The surface at issue here mixes two kinds of chemistry at close quarters. An exposed strand offers nonpolar side chains that reward burial. The helices beside it carry acidic and amide groups, and a neighbouring loop adds lysine and phenylalanine. A binder has to cover the greasy part without leaving the polar groups unpartnered. The target is a putative Se/S carrier protein-like domain-containing protein from Clostridia, and the binder is a nanobody (VHH). Every structure and every outcome below comes from a structure prediction model, not from an experiment, so whether any of these designs really binds is unknown.

Target sequence: MTYYIIVFKNTYDAMSAEKKLNELKYNFKIMPTPTSITMSCGICVRIDSEDEIKSILNQEILEYKNIYLRENGEYILINE

Starting nanobody: QVQLQESGGGLVQAGGSLRLSCTYSGQTSNIYAFGWFRQAPGKERETVATITVEDDSAQYADAVKGRFTISRDNAKDTVYLEMNSLKPEDTAVYYCASWRTTPGGGTVSNWGQGTQVTVSS

Backbone model:
């Protein structure tokens, strides 16, 4: 029940992320952005693997707004 | 491959209603969500509504809540967008999208060609 979501400022960035993550063969899903997270694109990327999210962040391959951890029924901001 | 075809667009007066249809075909067994998006001239494409296949739960952009309804008729392989109380700012090309899982663990989106909705004052 623990996973990460990457949220975007707009749809172009979300679509670009989808393309890039597929090209680099990451495991991910697209899901609706949780309603508690405002001022963001209505779709986001879900990543279940901590190693994959760290890899994505270290390579600086995506234009994104924020990253949240889903844990214990809450979304916790983990990247500024 | 998933093929998506939108229909139902057109010219409508402000305050009016329109229903968009999106018929899907092809490799549809692994689709887990559909969405409607729109793009007005000079603006970025934006999410309008999404629906999850598992339970038909829906989410909406704030600008359309209470006016638009996304729904799915699995017997007809069709996703709908019912648009009521239309405003000139709803004028855009509307796109249907689907997401399906891939064997490699990723996700593939497929997009229709779009249907024009024009709301006159």
């Amino acid at each position: 029940m623990t996973y990460y979501i990457i949220v975007f400022k707009n749809t172009y960035d979300a679509m670009s992320a989808e393309k890039k993550l597929n090209e680099l063969k990451y495991n991910f899903k697209i899901m609706p952005t949780p309603t508690s997270i405002t001022m963001s694109c209505g779709i986001c990327v879900r990543i279940d693997s901590e190693d994959e999210i760290k890899s994505i962040l270290n390579q600086e391959i995506l234009e994104y707004k924020n990253i949240y951890l889903r844990e214990n029924g809450e979304y916790i901001l983990i990247n500024e | 491959q998933v093929q998506l075809q939108e229909s139902g667009g057109g010219l409508v007066q402000a305050g009016g209603s329109l229903r968009l249809s999106c018929t899907y075909s092809g490799q549809t067994s692994n689709i887990y969500a559909f969405g409607w998006f729109r793009q007005a001239p000079g603006k970025e494409r934006e999410t309008v509504a999404t629906i999850t296949v598992e339970d038909d739960s829906a989410q909406y952009a704030d600008a359309v809540k209470g006016r638009f309804t996304i729904s799915r008729d699995n017997a007809k392989d069709t996703v709908y967008l019912e648009m009521n109380s239309l405003k000139p700012e709803d004028t855009a090309v509307y796109y249907c999208a689907s997401w399906r899982t891939t064997p490699g663990g990723g996700t593939v989106s497929n997009w229709g060609q779009g249907t024009q909705v024009t709301v006159s004052s």

Numbering is sequential along each chain. In the starting model, the binder's CDR3 does much of the work. W99 lies against the target's I30 and I43 and H-bonds to E18, G105 pairs backbone to backbone with F28, and S109 H-bonds to E18 through both its backbone and its side chain. In CDR1, Y32 rests on K29 and H-bonds to the backbone of I30. Framework residues F37, E44, R45, T47 and W111 touch the surrounding helices and loops.

## Variant 1: T107W

T107 sits in CDR3. Its backbone H-bonds to the target's N22, its side chain H-bonds to the backbone of F28, and it touches F28 and I30. The substitution replaces a small polar residue with a large aromatic one.

Computed binding goes down sharply, and the starting design is retained. The model does not settle on a placement for W107, so its contacts cannot be read. Its size is the likely problem.

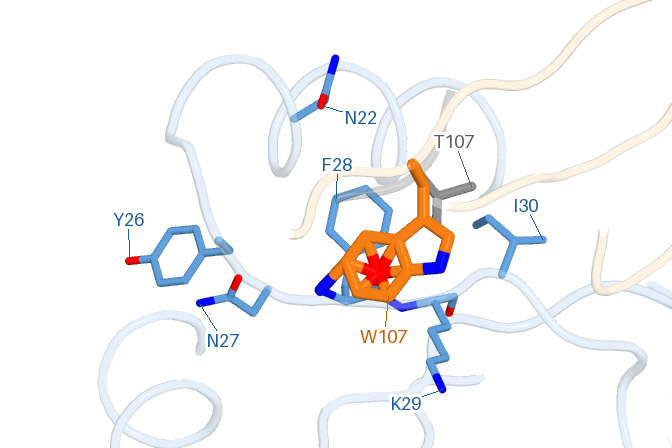
Close-up of T107W, with the old side chain in gray, the new one in orange and target residues N22, Y26, N27, F28, K29 and I30 in blue. These views use one predicted model apiece and draw its polar contacts as dashes; some don't hold up in repeat predictions, and the text doesn't count them.

## Variant 2: T107H

The same threonine becomes histidine, which is smaller than tryptophan and can still H-bond.

This is predicted to be damaging, though less severely than T107W, and the starting design still stands. H107 H-bonds to the target's E18 and touches E18, N22 and F28. However, the H-bonds to N22 and to the backbone of F28 are gone, as are G105's pairing with F28 and E44's contact with N10. The new H-bond probably does not repay those losses.

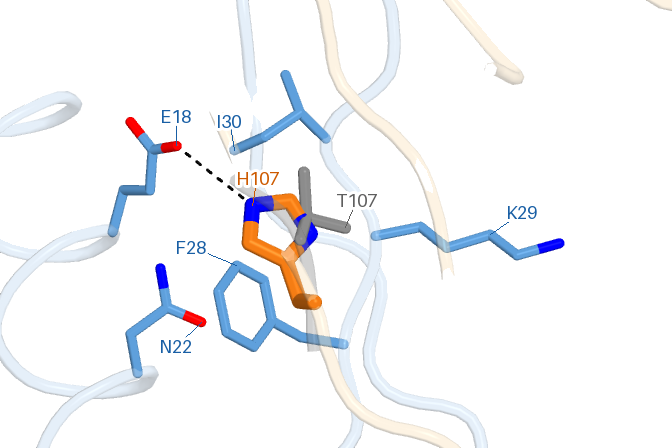
Close-up of T107H with target residues E18, N22, F28, K29 and I30.

## Variant 3: T107R/V108I

Two neighbours in CDR3 change together. T107 becomes a long, positively charged arginine, and V108, which only grazes the target's E18 and N22, becomes the slightly larger isoleucine.

The pair is expected to be a much weaker binder, and neither substitution is kept. Neither new side chain is placed reliably, so the contacts do not explain the drop, nor can it be divided between the two.

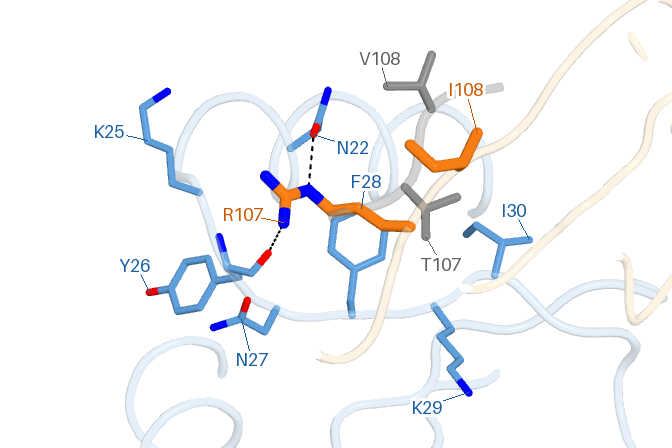
Close-up of T107R/V108I with target residues N22, K25, Y26, N27, F28, K29 and I30.

## Variant 4: T101S

T101, earlier in CDR3, makes only a glancing contact with the target's K29. Serine keeps the hydroxyl and removes a methyl group.

The change is predicted to be tolerated, with computed binding essentially level, and T101 stays. S101 grazes K29 just as threonine did, which fits a position that contributes little.

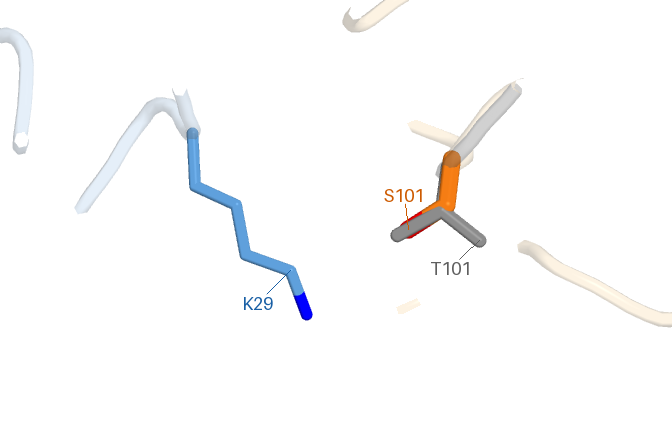
Close-up of T101S with target residue K29.

## Variant 5: T107S

Here T107, with its H-bonds to N22 and to the backbone of F28, undergoes that same trimming to serine.

Computed binding goes up, and T107S is carried forward in the best design so far. The backbone H-bond to N22 remains, and S107 touches F28 and K29. The side-chain H-bond to the backbone of F28 is no longer seen, so the contacts alone do not account for the gain. A smaller side chain may simply fit better here.

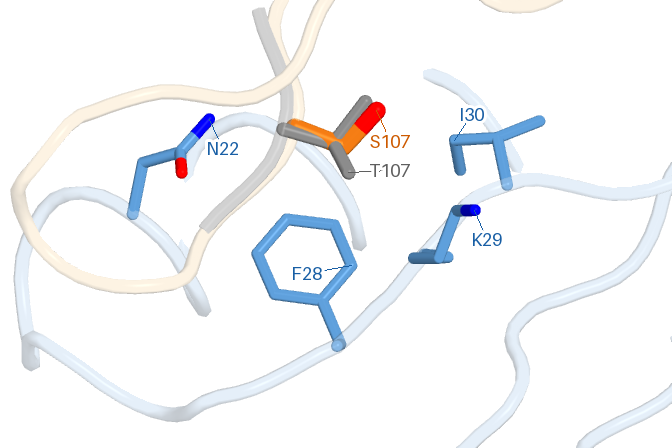
Close-up of T107S with target residues N22, F28, K29 and I30.

## Variant 6: S107Y

The new S107 is replaced by tyrosine, which has a hydroxyl like serine but sets it at the end of an aromatic ring.

The variant is expected to be a far weaker binder, so S107 remains. Y107 still touches the target's F28 and K29, but the backbone H-bond to N22 disappears and the whole binder shifts. G105 loses its pairing with F28, and E44 loses N10. The ring is probably too bulky for this spot.

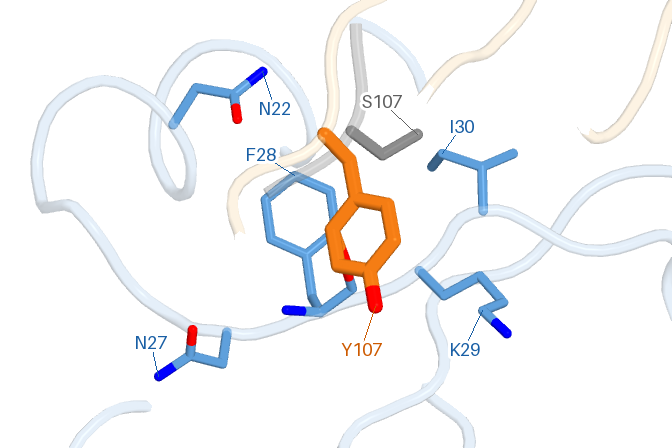
Close-up of S107Y with target residues N22, N27, F28, K29 and I30.

## Variant 7: G104L/S107D

G104 brushes the target's K25, Y26 and N27, and here it gains a branched nonpolar side chain. At the same time S107 becomes aspartate, small but negatively charged.

Computed binding falls steeply, and both original residues are kept. The model is unsure where either new side chain goes, so the cause stays open, as does the share of each substitution.

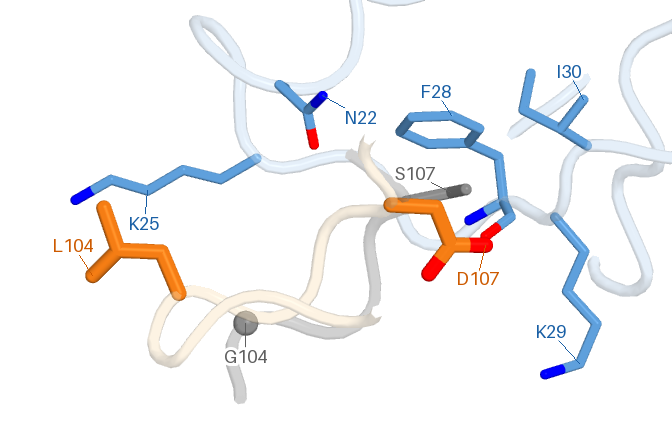
Close-up of G104L/S107D with target residues N22, K25, F28, K29 and I30.

## Variant 8: G105E

G105 pairs with the target's F28, backbone to backbone. Glutamate adds a long acidic side chain in a region where the target also has K25.

The substitution is predicted to be damaging, and G105 is retained. E105 finds no lasting contact, the backbone pairing with F28 is lost, and W99 no longer reaches I43. A side chain of this size may not suit a place where glycine lies close to the target.

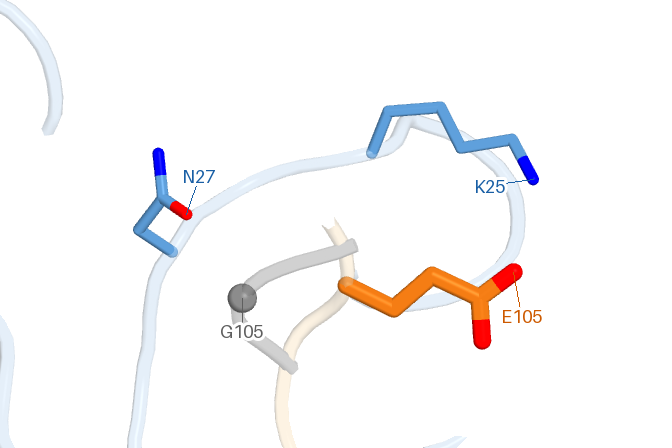
Close-up of G105E with target residues K25 and N27.

## Variant 9: G106N/S107K

G106 lightly touches the target's N22, Y26 and F28. It becomes asparagine, while S107, which H-bonds to N22 through its backbone, becomes lysine.

Together they are expected to bind much more weakly, and the best design so far is unchanged. Neither side chain has a dependable position in the model. Lysine's length and charge beside the target's own K29 may contribute, but the pair cannot be separated.

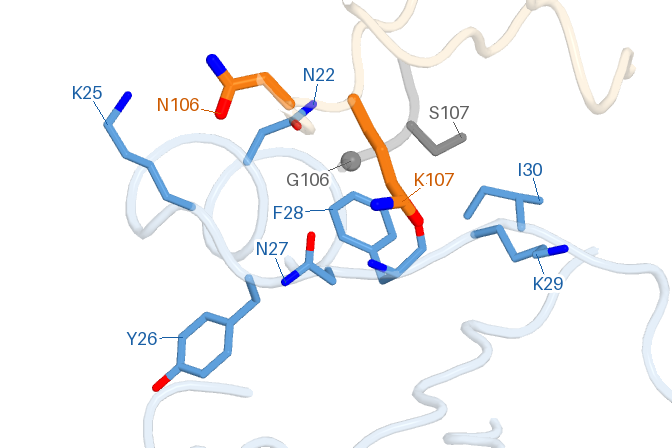
Close-up of G106N/S107K with target residues N22, K25, Y26, N27, F28, K29 and I30.

## Variant 10: S109L

S109 H-bonds to the target's E18 twice, once through its backbone and once through its side chain. Leucine is larger and nonpolar, and the target's I30 and I43 are nearby.

Computed binding goes down by a wide margin, and S109 stays. L109 does rest against I30 and I43, and its backbone still H-bonds to E18, but the side-chain H-bond is gone and W99 loses I43. Leucine likely leaves the acidic E18 short of a polar partner.

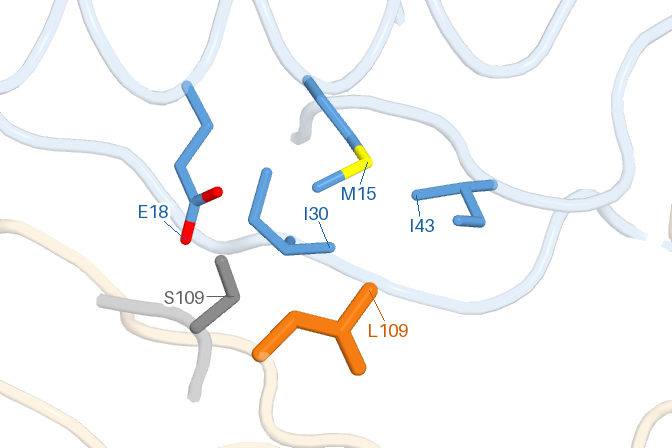
Close-up of S109L with target residues M15, E18, I30 and I43.

## Variant 11: T101N/G105L

T101, which grazes K29, becomes the amide-bearing asparagine. G105, paired with the backbone of F28, becomes leucine.

The double variant is predicted to be damaging, and neither change is adopted. N101 gains an H-bond to the target's K29, yet Y32 loses its contact with that same lysine. L105 only skims Y26, N27 and F28, without the backbone pairing. That loss may matter most, though the two substitutions were not tested apart.

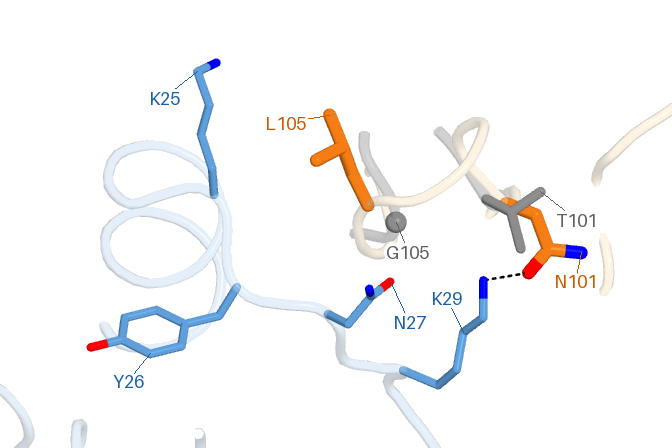
Close-up of T101N/G105L with target residues K25, Y26, N27 and K29.

## Variant 12: Y32W

In CDR1, Y32 lies against the target's K29 and H-bonds to the backbone of I30. Tryptophan is a larger aromatic residue without the hydroxyl.

The result is a much weaker predicted binder, and Y32 is kept. W32 touches more of the strand, namely K29, I30 and M31, but the H-bond to I30 is absent. Losing it is a plausible reason, and the added contact evidently does not compensate.

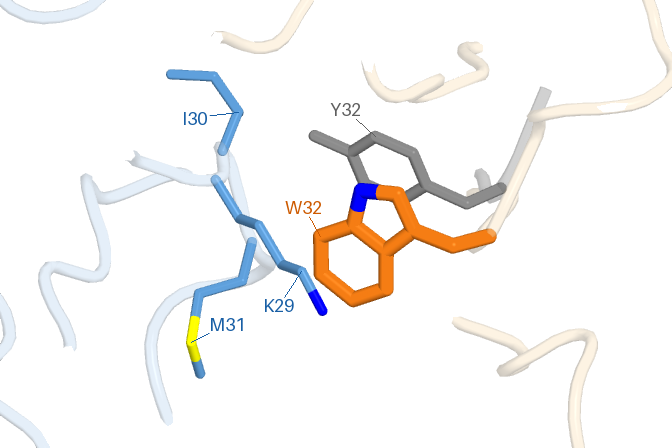
Close-up of Y32W with target residues K29, I30 and M31.

## Variant 13: G106D

G106 makes only light contact with N22, Y26 and F28. Aspartate brings a negative charge within reach of the target's K25.

Computed binding drops heavily, so G106 remains. D106 does form a salt bridge with K25, but G105 loses its pairing with F28 and W99 loses I43. One new charge pair probably cannot pay for that disruption.

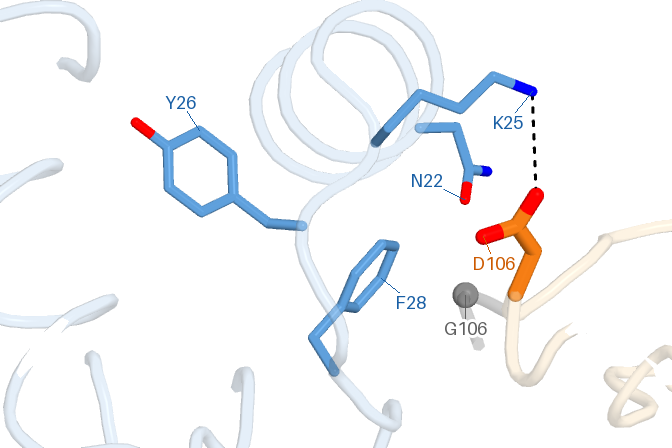
Close-up of G106D with target residues N22, K25, Y26 and F28.

## Variant 14: G104P

G104, which brushes K25, Y26 and N27, becomes proline, the most conformationally restricted residue.

This is predicted to be tolerated, with no real change in computed binding, and G104 is kept. P104 grazes only N27, while S107 gains an H-bond to the backbone of F28. These small shifts may offset each other.

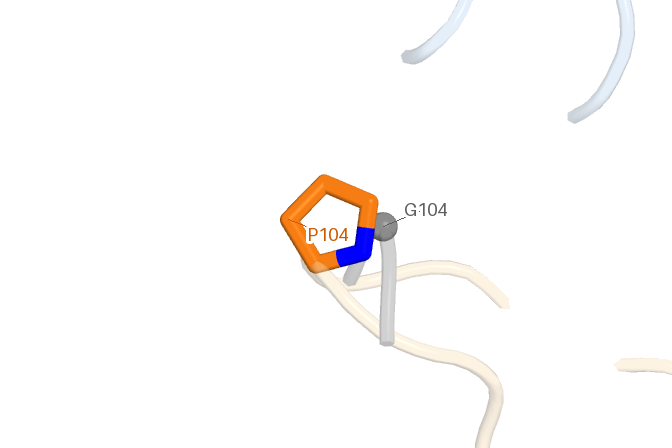
Close-up of G104P, where no target residue is close enough to be drawn.

## Variant 15: Q59R/S107Y

Q59, in CDR2, lies against the target's P32 and becomes the longer, charged arginine. S107 becomes tyrosine again, now with this partner.

The pair is expected to be a far weaker binder and is not carried forward. R59 makes several H-bonds, to the backbones of P34, I37 and S40 and to the side chain of S40, and Y107 H-bonds to E18. Meanwhile R45 loses T11, E44 loses N10 and W99 loses I43. Since S107Y is also damaging alone, R59 cannot be judged from this result.

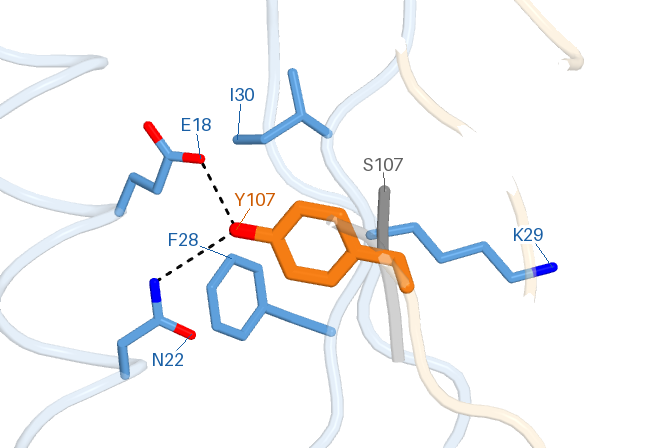
Close-up of S107Y from the Q59R/S107Y variant, with the old binder laid onto the new pose and target residues E18, N22, F28, K29 and I30.

## Variant 16: A33M/V108G

A33, beside Y32 in CDR1, has no lasting contact with the target and becomes the long, nonpolar methionine. V108, which grazes E18 and N22, is cut back to glycine.

Computed binding goes up by a large margin, and both substitutions join T107S in the best design so far. M33 now rests against I30, M31 and P32, while G108 only grazes E18. Covering nonpolar strand surface is a likely source of the gain, but V108G was never tested alone and may share in it.

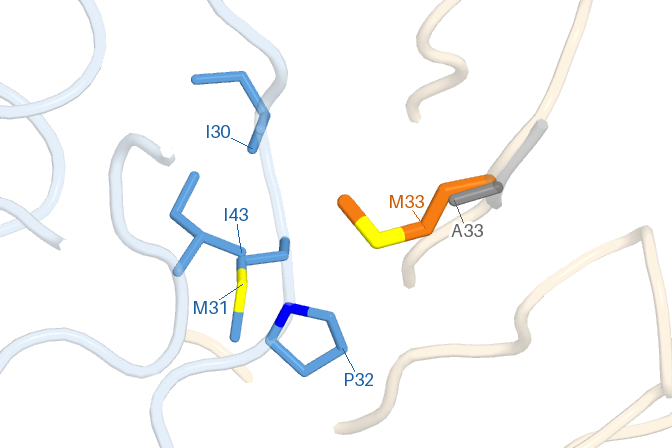
Close-up of A33M with target residues I30, M31, P32 and I43.

## Variant 17: S109Y

S109, with its two H-bonds to E18, becomes tyrosine, which is much larger but keeps a hydroxyl.

The substitution is predicted to be strongly damaging, and S109 is retained. Y109 lies against M15 and E18 but makes neither of serine's H-bonds. S107 picks up one to E18 and Y32 reaches I30, apparently without making up the difference.

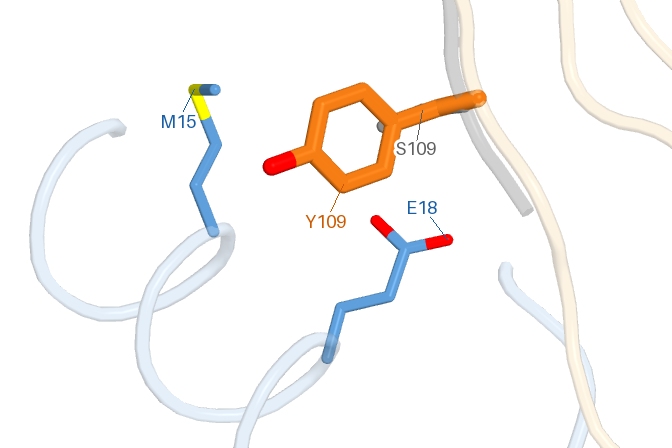
Close-up of S109Y with target residues M15 and E18.

## The final design

The overall best design carries A33M, T107S and V108G, and is predicted to be a far stronger binder than the starting nanobody.

Final nanobody: QVQLQESGGGLVQAGGSLRLSCTYSGQTSNIYMFGWFRQAPGKERETVATITVEDDSAQYADAVKGRFTISRDNAKDTVYLEMNSLKPEDTAVYYCASWRTTPGGGSGSNWGQGTQVTVSS

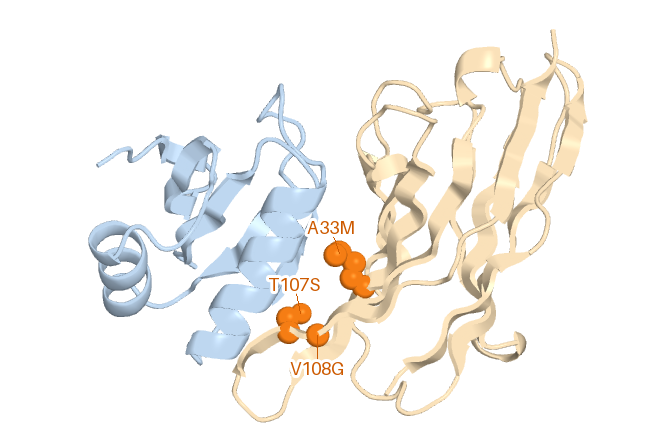
The whole final complex, with the target in pale blue, the binder in pale orange and the side chains that differ from the start as orange spheres.

## What this target wants from a binder

The predictions favor nonpolar cover over the strand I30 to P32, joined to well-placed polar contacts at its edges. In the final model M33 and W99 supply much of that cover, with W99 also H-bonding to E18. The gain seen with M33 came together with V108G, so its exact share is unknown. Beside it, position 32 favors tyrosine, which can H-bond to the backbone of I30, over the larger tryptophan.

Facing E18, position 109 favors a small polar residue. Serine outperforms both leucine and tyrosine, and both lose its side-chain H-bond. Position 107 favors serine, then threonine. Histidine, tryptophan and tyrosine are all predicted to be worse, so bulk is best avoided there. Arginine, lysine and aspartate also appeared only in losing variants, but always with a second change.

Positions 105 and 106 favor glycine. Glutamate at 105 and aspartate at 106 each cost the backbone pairing with F28, even though the aspartate gained a salt bridge. Positions 101 and 104 are more forgiving, at least of serine and proline respectively. The broader lesson is that a new contact is predicted to help only when it leaves the existing network intact.